Substitutions in a minibinder against zinc-containing ferredoxin

The binder covers a mixed surface on zinc-containing ferredoxin: a hydrophobic patch, nearby aspartates and exposed loop backbone, and the N-terminal segment.

Target sequence: MVKLEELDFKPKPIDEHFLENDKDYPVTGQHNGHDVRAEGMQRLDADGKPYPTKLGIHGTHVAVDWDCCIADGACMDVCPVNLYEWNLNPGKSGTGNDHKIQKGSEEWNKYRTDKCDPVRESDCIFCMACESVCPVRAIKITP

Starting binder: YEYFYAFLTHYLEVLGASEELIEEAVEEFEEEVEEADEDLTFDERLELYREARRRWRRRWEASQ

Modelled complex:
Amino acid sequence: MVKLEELDFKPKPIDEHFLENDKDYPVTGQHNGHDVRAEGMQRLDADGKPYPTKLGIHGTHVAVDWDCCIADGACMDVCPVNLYEWNLNPGKSGTGNDHKIQKGSEEWNKYRTDKCDPVRESDCIFCMACESVCPVRAIKITP
Amino acid sequence: YEYFYAFLTHYLEVLGASEELIEEAVEEFEEEVEEADEDLTFDERLELYREARRRWRRRWEASQ
């Protein structure tokens, strides 16, 4: 049986205004050609507790909050242009240096380390389906 | 599996599926969970949910 309480965090929907807030969401790097914002910065979950990860928000026009993402996969299933790929185990900090988290371990469940990567965000047709289907609202589409 | 039932329902609602199709989907998934090995890991249970979601998306598309 799976409950969100079995995760070490409670997903908080992506900040819909993250592009307008460079103080809290500065561009910190790039991955697969898209901007990464707030990577390495401690953010708070829906209960006001520190997220166990500091992965930040990935993408600009098609953005996925990787600290919120729980690896549900609905966004990939629904996207008509298949712009997403799984990023396997980006680690706790988003550097990839701790990619050795064993699938199925307690640590794996705690961090939900596979993340939905908007690798082809330029292909987005702005249908908004992925934004709507994500059960934890980790995705924001900005035309 | 409690959140997976809600996630499947949500997914199909967003697609515009009828209440009847959603009910069928959840009932079928509940049967799959009952038949499943109790020893499944979280990731194995997640894959059952993902497969059910894809299967019912295809059935919904066929009914359009």

Helix 1 of the binder lies against target Ile70, Ala74, Val133 and Pro135, while helix 3 faces target Asp72 and Asp77. All structures and binding effects here are computed, not measured, and may be mistaken. Each step substitutes binder residues in the parent sequence, meaning the best design so far.

Step 1. The substitutions are glutamate 2 to arginine, tyrosine 11 to phenylalanine, glutamate 31 to arginine and phenylalanine 42 to tyrosine. Beforehand, Glu2 touches target Met1, Tyr11 target Ala74 and Val133, and Phe42 target Val2 and Arg112; Glu31 has no partner. The set is predicted to benefit binding and is kept. Phe11 adds target Val78, plausibly suiting this nonpolar patch, though its contribution is not isolated. Arg2 and Tyr42 only graze the target, and Arg31 stays clear.

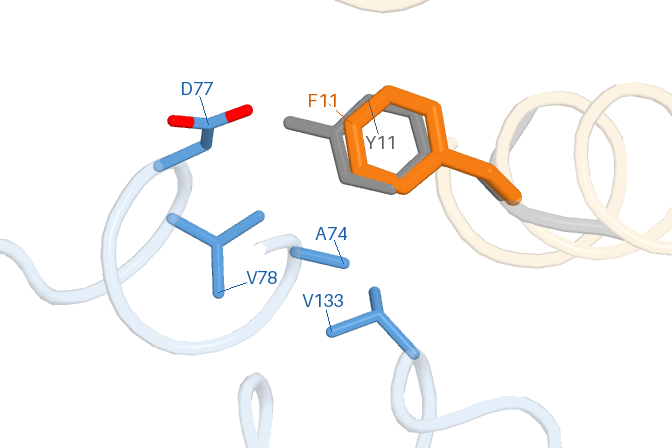
Tyrosine 11 to phenylalanine, with the old side chain gray, the new one orange, and target Ala74, Val78 and Val133 blue. Here and below, any dashes link polar atoms that lie close in one sampled model; the text counts only contacts that most of the models share.

Step 2. Phenylalanine 11 to leucine and valine 14 to asparagine alter helix 1 residues that together cover target Ala74, Val78, Ser132 and Val133. The predicted effect is much weaker binding. No reliable complex emerges, perhaps because smaller or more polar side chains cover the patch poorly.

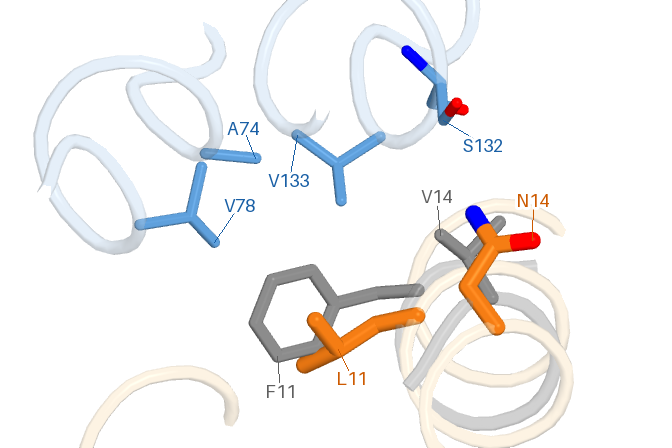
Phenylalanine 11 to leucine and valine 14 to asparagine, overlaid on the parent complex near target Val78 and Val133.

Step 3. Helix 3 takes arginine 50 to leucine and arginine 57 to lysine. Arg50 hydrogen bonds to the target backbone at Ala71 and Asp72 and rests against Trp86; Arg57 bonds to the backbone of target Asp77. In this variant, the modelled interaction is greatly weakened. Its geometry is uncertain, but leucine cannot donate the hydrogen bonds of Arg50, a plausible cause.

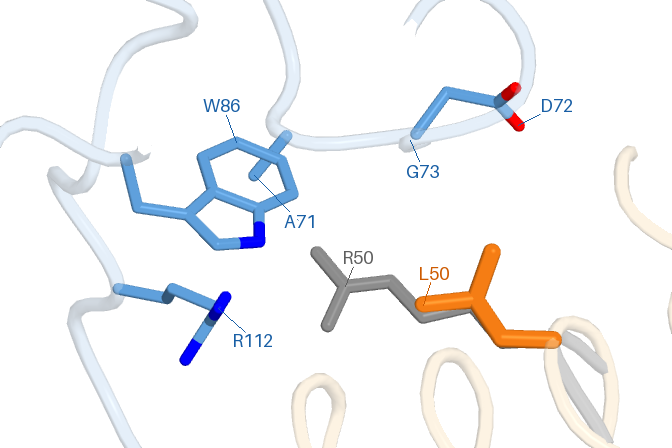
Arginine 50 to leucine, overlaid on the parent complex near target Ala71, Asp72 and Trp86.

Step 4. Leucine 12 to phenylalanine changes a helix 1 residue with no lasting target contact. Carrying it, the binder is expected to bind like the parent sequence, which is retained. The ring finds no partner either, which probably explains the indifference.

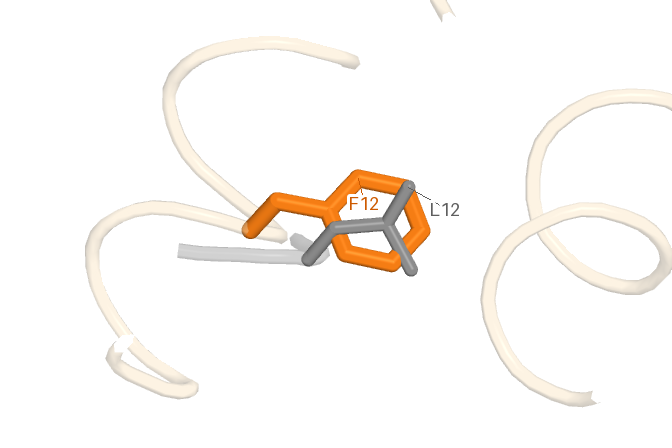
Leucine 12 to phenylalanine, with no target residue close enough to draw.

Step 5. Helix 3 receives aspartate 43 to serine, leucine 46 to histidine, arginine 50 to lysine and arginine 54 to tyrosine. Asp43 and Arg54 form salt bridges with target Arg112 and Asp77 respectively, while Leu46 and Arg50 meet the target's Ala71 loop. The predicted outcome is a large loss of binding, with no dependable placement. Removing the charge pairs may contribute, as may lysine's poor imitation of arginine's forked hydrogen bonding group.

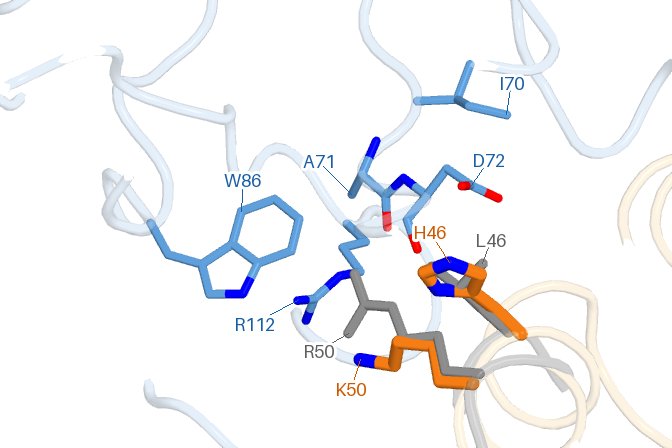
Leucine 46 to histidine and arginine 50 to lysine, overlaid on the parent complex near target Ala71, Asp72 and Trp86.

Step 6. Arginine 45 to glutamine and leucine 46 to histidine replace a salt bridge partner of target Glu6 and a neighbor of target Ala71. Applied to this binder, they are predicted to be highly detrimental. The interface is unresolved; lost charge, added polarity or both could be responsible.

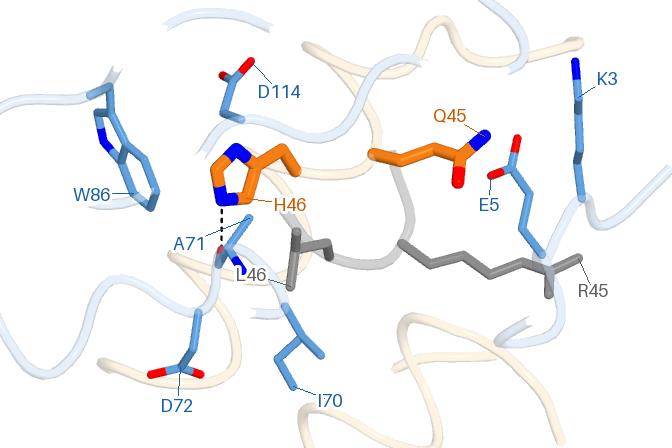
Arginine 45 to glutamine and leucine 46 to histidine, with target Glu5, Ile70 and Ala71.

Step 7. Phenylalanine 11 to alanine and leucine 46 to glutamate change contacts with the target's hydrophobic patch and Ala71. The expected effect is that binding gets weaker, and no clear arrangement appears. Both substitutions remove nonpolar surface, which presumably loosens the packing.

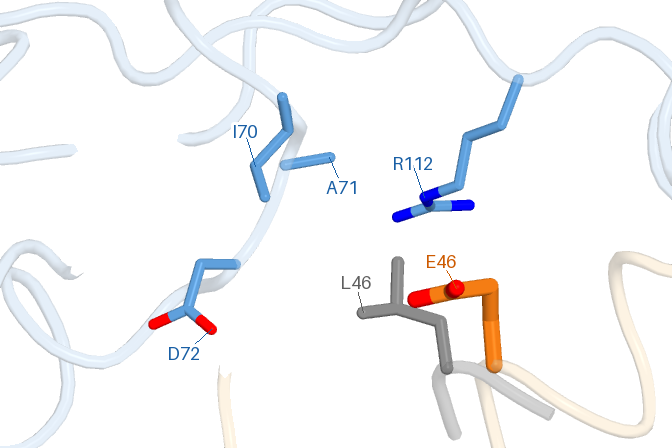
Leucine 46 to glutamate, overlaid on the parent complex near target Ala71 and Asp72.

Step 8. This step combines phenylalanine 4 to tyrosine, phenylalanine 11 to valine, threonine 41 to glutamate and aspartate 43 to asparagine. Only Phe11, on the patch, and Asp43, paired with target Arg112, have steady contacts. The computed interaction is weakened, leaving new contacts uncertain. Valine's short reach and asparagine's lack of charge are possible reasons.

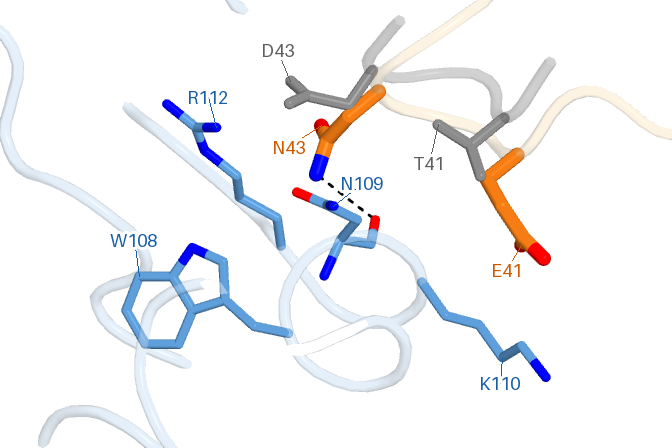
Threonine 41 to glutamate and aspartate 43 to asparagine, with target Asn109, Lys110 and Arg112.

Step 9. The substitutions are phenylalanine 7 to leucine, arginine 45 to proline, arginine 53 to lysine and arginine 57 to leucine. Their respective target partners are Ile70 and Pro135; Glu6; Asp72, Ala74 and Asp77; and Asp77 and Val78. The variant is expected to bind worse than the parent sequence and cannot be placed reliably. Proline may disturb helix 3, and Lys53 may span the target aspartates poorly.

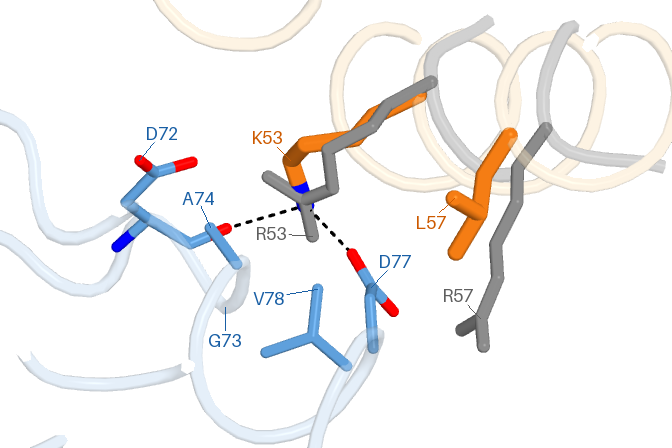
Arginine 53 to lysine and arginine 57 to leucine, with target Asp72, Asp77 and Val78.

Step 10. Alanine 52 to valine accompanies arginine 57 to leucine. Ala52 has no steady partner, while Arg57 meets target Val78 and the Asp77 backbone. The predicted outcome is a gain in binding, so both are kept. Leu57 and binder Arg54 now lie against target Asp77, and Val52 stays clear. Binder Tyr3 gains a hydrogen bond to target Asp8, while binder Asp43 loses its salt bridge. Arg57 thus appears dispensable, but neither substitution alone can be credited.

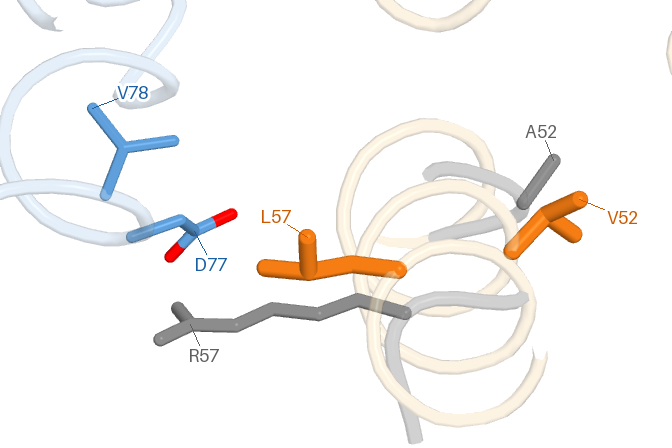
Alanine 52 to valine and arginine 57 to leucine, with target Asp77 and Val78.

Step 11. Next come alanine 6 to glutamate, isoleucine 22 to alanine, arginine 50 to tyrosine and arginine 53 to alanine. Ala6 now sits against target Val2, Leu4 and Leu7, Ile22 touches target Met1, and both arginines bond to the target's Asp72 loop. The set is predicted to be very detrimental, with no settled complex. Stripping arginines from an acidic surface and putting charge among nonpolar residues could both hurt.

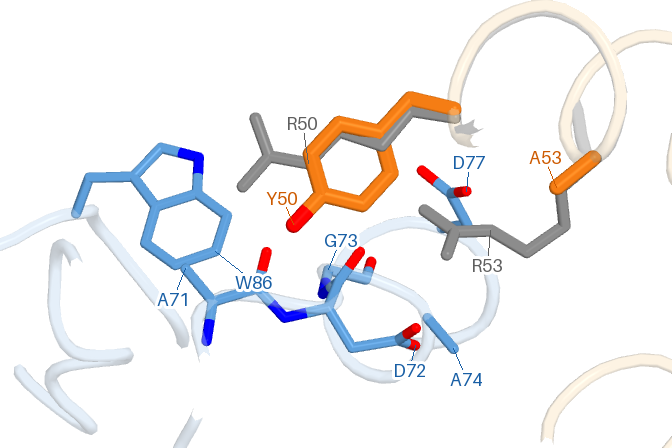
Arginine 50 to tyrosine and arginine 53 to alanine, overlaid on the parent complex near target Asp72, Asp77 and Trp86.

Step 12. Tyrosine 1 to serine changes the binder's first residue, which has no consistent target contact. The predicted effect is much stronger binding, and this becomes the parent sequence. Serine has no partner either, so the contacts do not explain the gain.

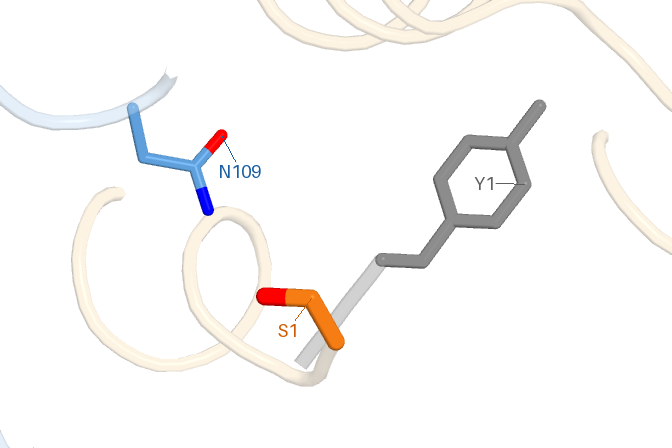
Tyrosine 1 to serine near target Asn109, with the old binder overlaid on the new complex.

Step 13. The substitutions are tyrosine 3 to arginine, phenylalanine 7 to leucine, valine 14 to arginine and tyrosine 42 to glutamate. Tyr3 touches target Leu7 and Phe9, Phe7 target Leu4, Ile70 and Pro135, and Val14 target Ser132 and Val133; Tyr42 is unengaged. The modelled interaction is preserved, and the parent sequence stays. The binder shifts: Arg3 pairs with target Glu6, Arg14 hydrogen bonds to target Ser132, and the new leucine keeps target Leu4 and Pro135. New polar contacts may offset lost packing.

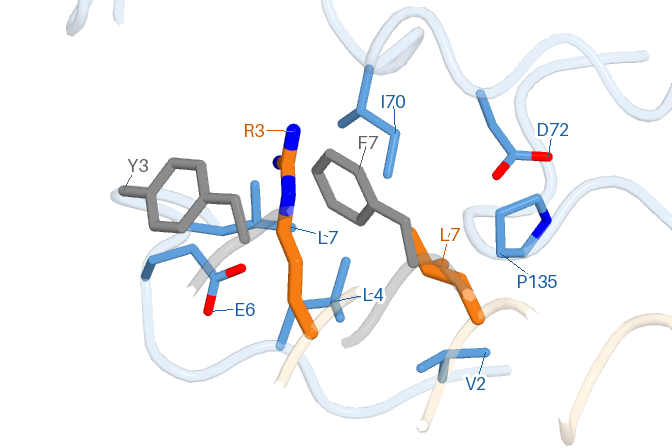
Tyrosine 3 to arginine and phenylalanine 7 to leucine, with target Leu4, Glu6 and Pro135.

Step 14. Phenylalanine 7 to tyrosine and arginine 53 to tyrosine alter the contact with target Leu4, Ile70 and Pro135 and the bridge between target Asp72 and Asp77. Carrying both, the binder is expected to bind far worse, with no trustworthy orientation. Tyrosine cannot replace the salt bridges, and a hydroxyl may fit poorly at position 7.

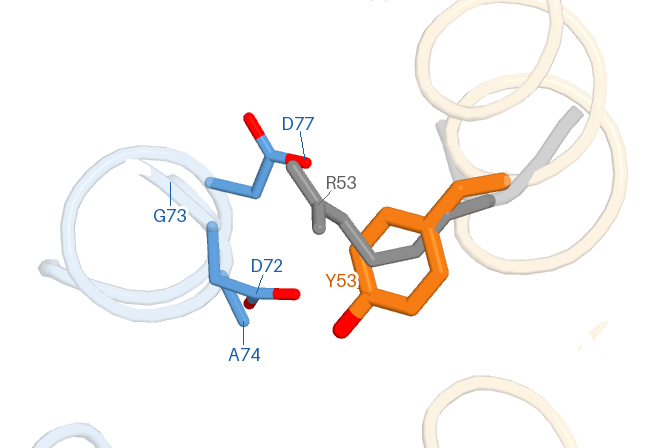
Arginine 53 to tyrosine, overlaid on the parent complex near target Asp72 and Asp77.

Step 15. Phenylalanine 7 to histidine changes that same nonpolar contact, and tyrosine 49 to tryptophan changes a hydrogen bond partner of target Asp72. The computed outcome is a large loss of binding, and the interface is undefined. Histidine may be too polar, while tryptophan is bulkier than tyrosine and lacks its hydroxyl.

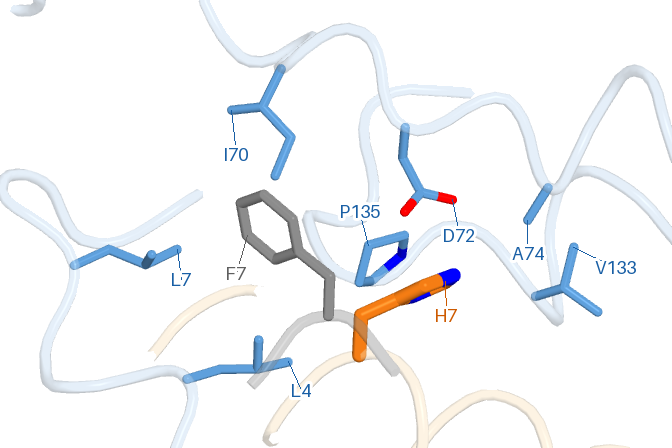
Phenylalanine 7 to histidine, with target Leu4, Ile70 and Pro135.

Step 16. Phenylalanine 11 to tyrosine and tyrosine 42 to phenylalanine restore starting residues. Phe11 covers target Ala74, Val78 and Val133, while Tyr42 has no steady partner. The pair is predicted to be strongly detrimental. Tyr11 keeps the same neighbors and Phe42 gains none, so contacts give no explanation. Burying a hydroxyl at position 11 could be costly, but position 42 cannot be excluded.

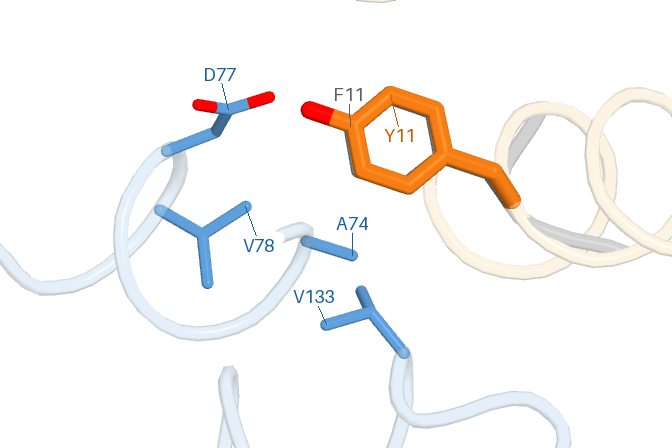
Phenylalanine 11 to tyrosine, with target Ala74, Val78 and Val133.

Step 17. Alanine 6 to tryptophan changes a helix 1 residue lying against target Val2, Lys3, Leu4 and Leu7. The computed effect is weaker binding. Trp6 retains only target Lys3, the binder shifts, and its Tyr3, Tyr5 and Thr9 lose contacts. The ring is probably too large for this close approach.

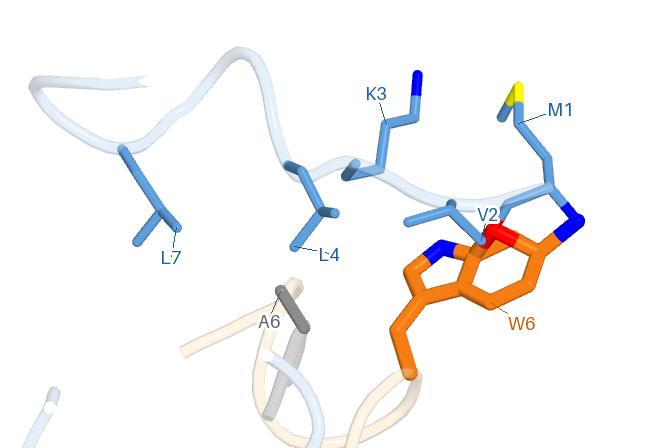
Alanine 6 to tryptophan, with target Val2, Lys3, Leu4 and Leu7.

The best design comes from step 12, includes the substitutions of steps 1 and 10, and is predicted to bind far better than the start.

Final binder: SRYFYAFLTHFLEVLGASEELIEEAVEEFEREVEEADEDLTYDERLELYREVRRRWLRRWEASQ

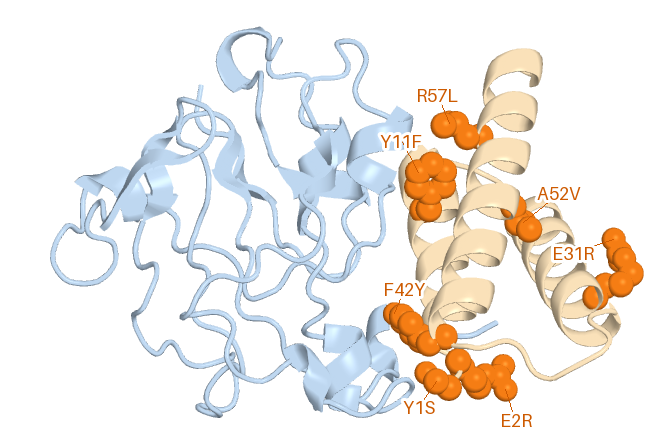
The final complex, with the target pale blue, the binder pale orange and side chains that differ from the start as orange spheres.

On binder helix 1, the predictions favor close nonpolar packing: small Ala6 against the target's N-terminal segment, Phe7 against target Leu4, Ile70 and Pro135, and Phe11 and Val14 around target Val133. Leucine at 7 and arginine at 14 are tolerated in one combination. On helix 3, they favor Leu46 beside target Ala71, Tyr49 and Arg50 hydrogen bonding to the target's Asp72 loop, Arg53 bridging target Asp72 and Asp77, and Arg54 pairing with the latter. Position 57 accepts leucine, and serine is preferred to tyrosine at position 1 for unclear reasons.

The predictions argue directly against bulk at binder position 6. Less certainly, since the evidence comes from combined substitutions, they disfavor polar groups at 7, 11 and 46, small side chains at 11, and replacing Arg50 or Arg53.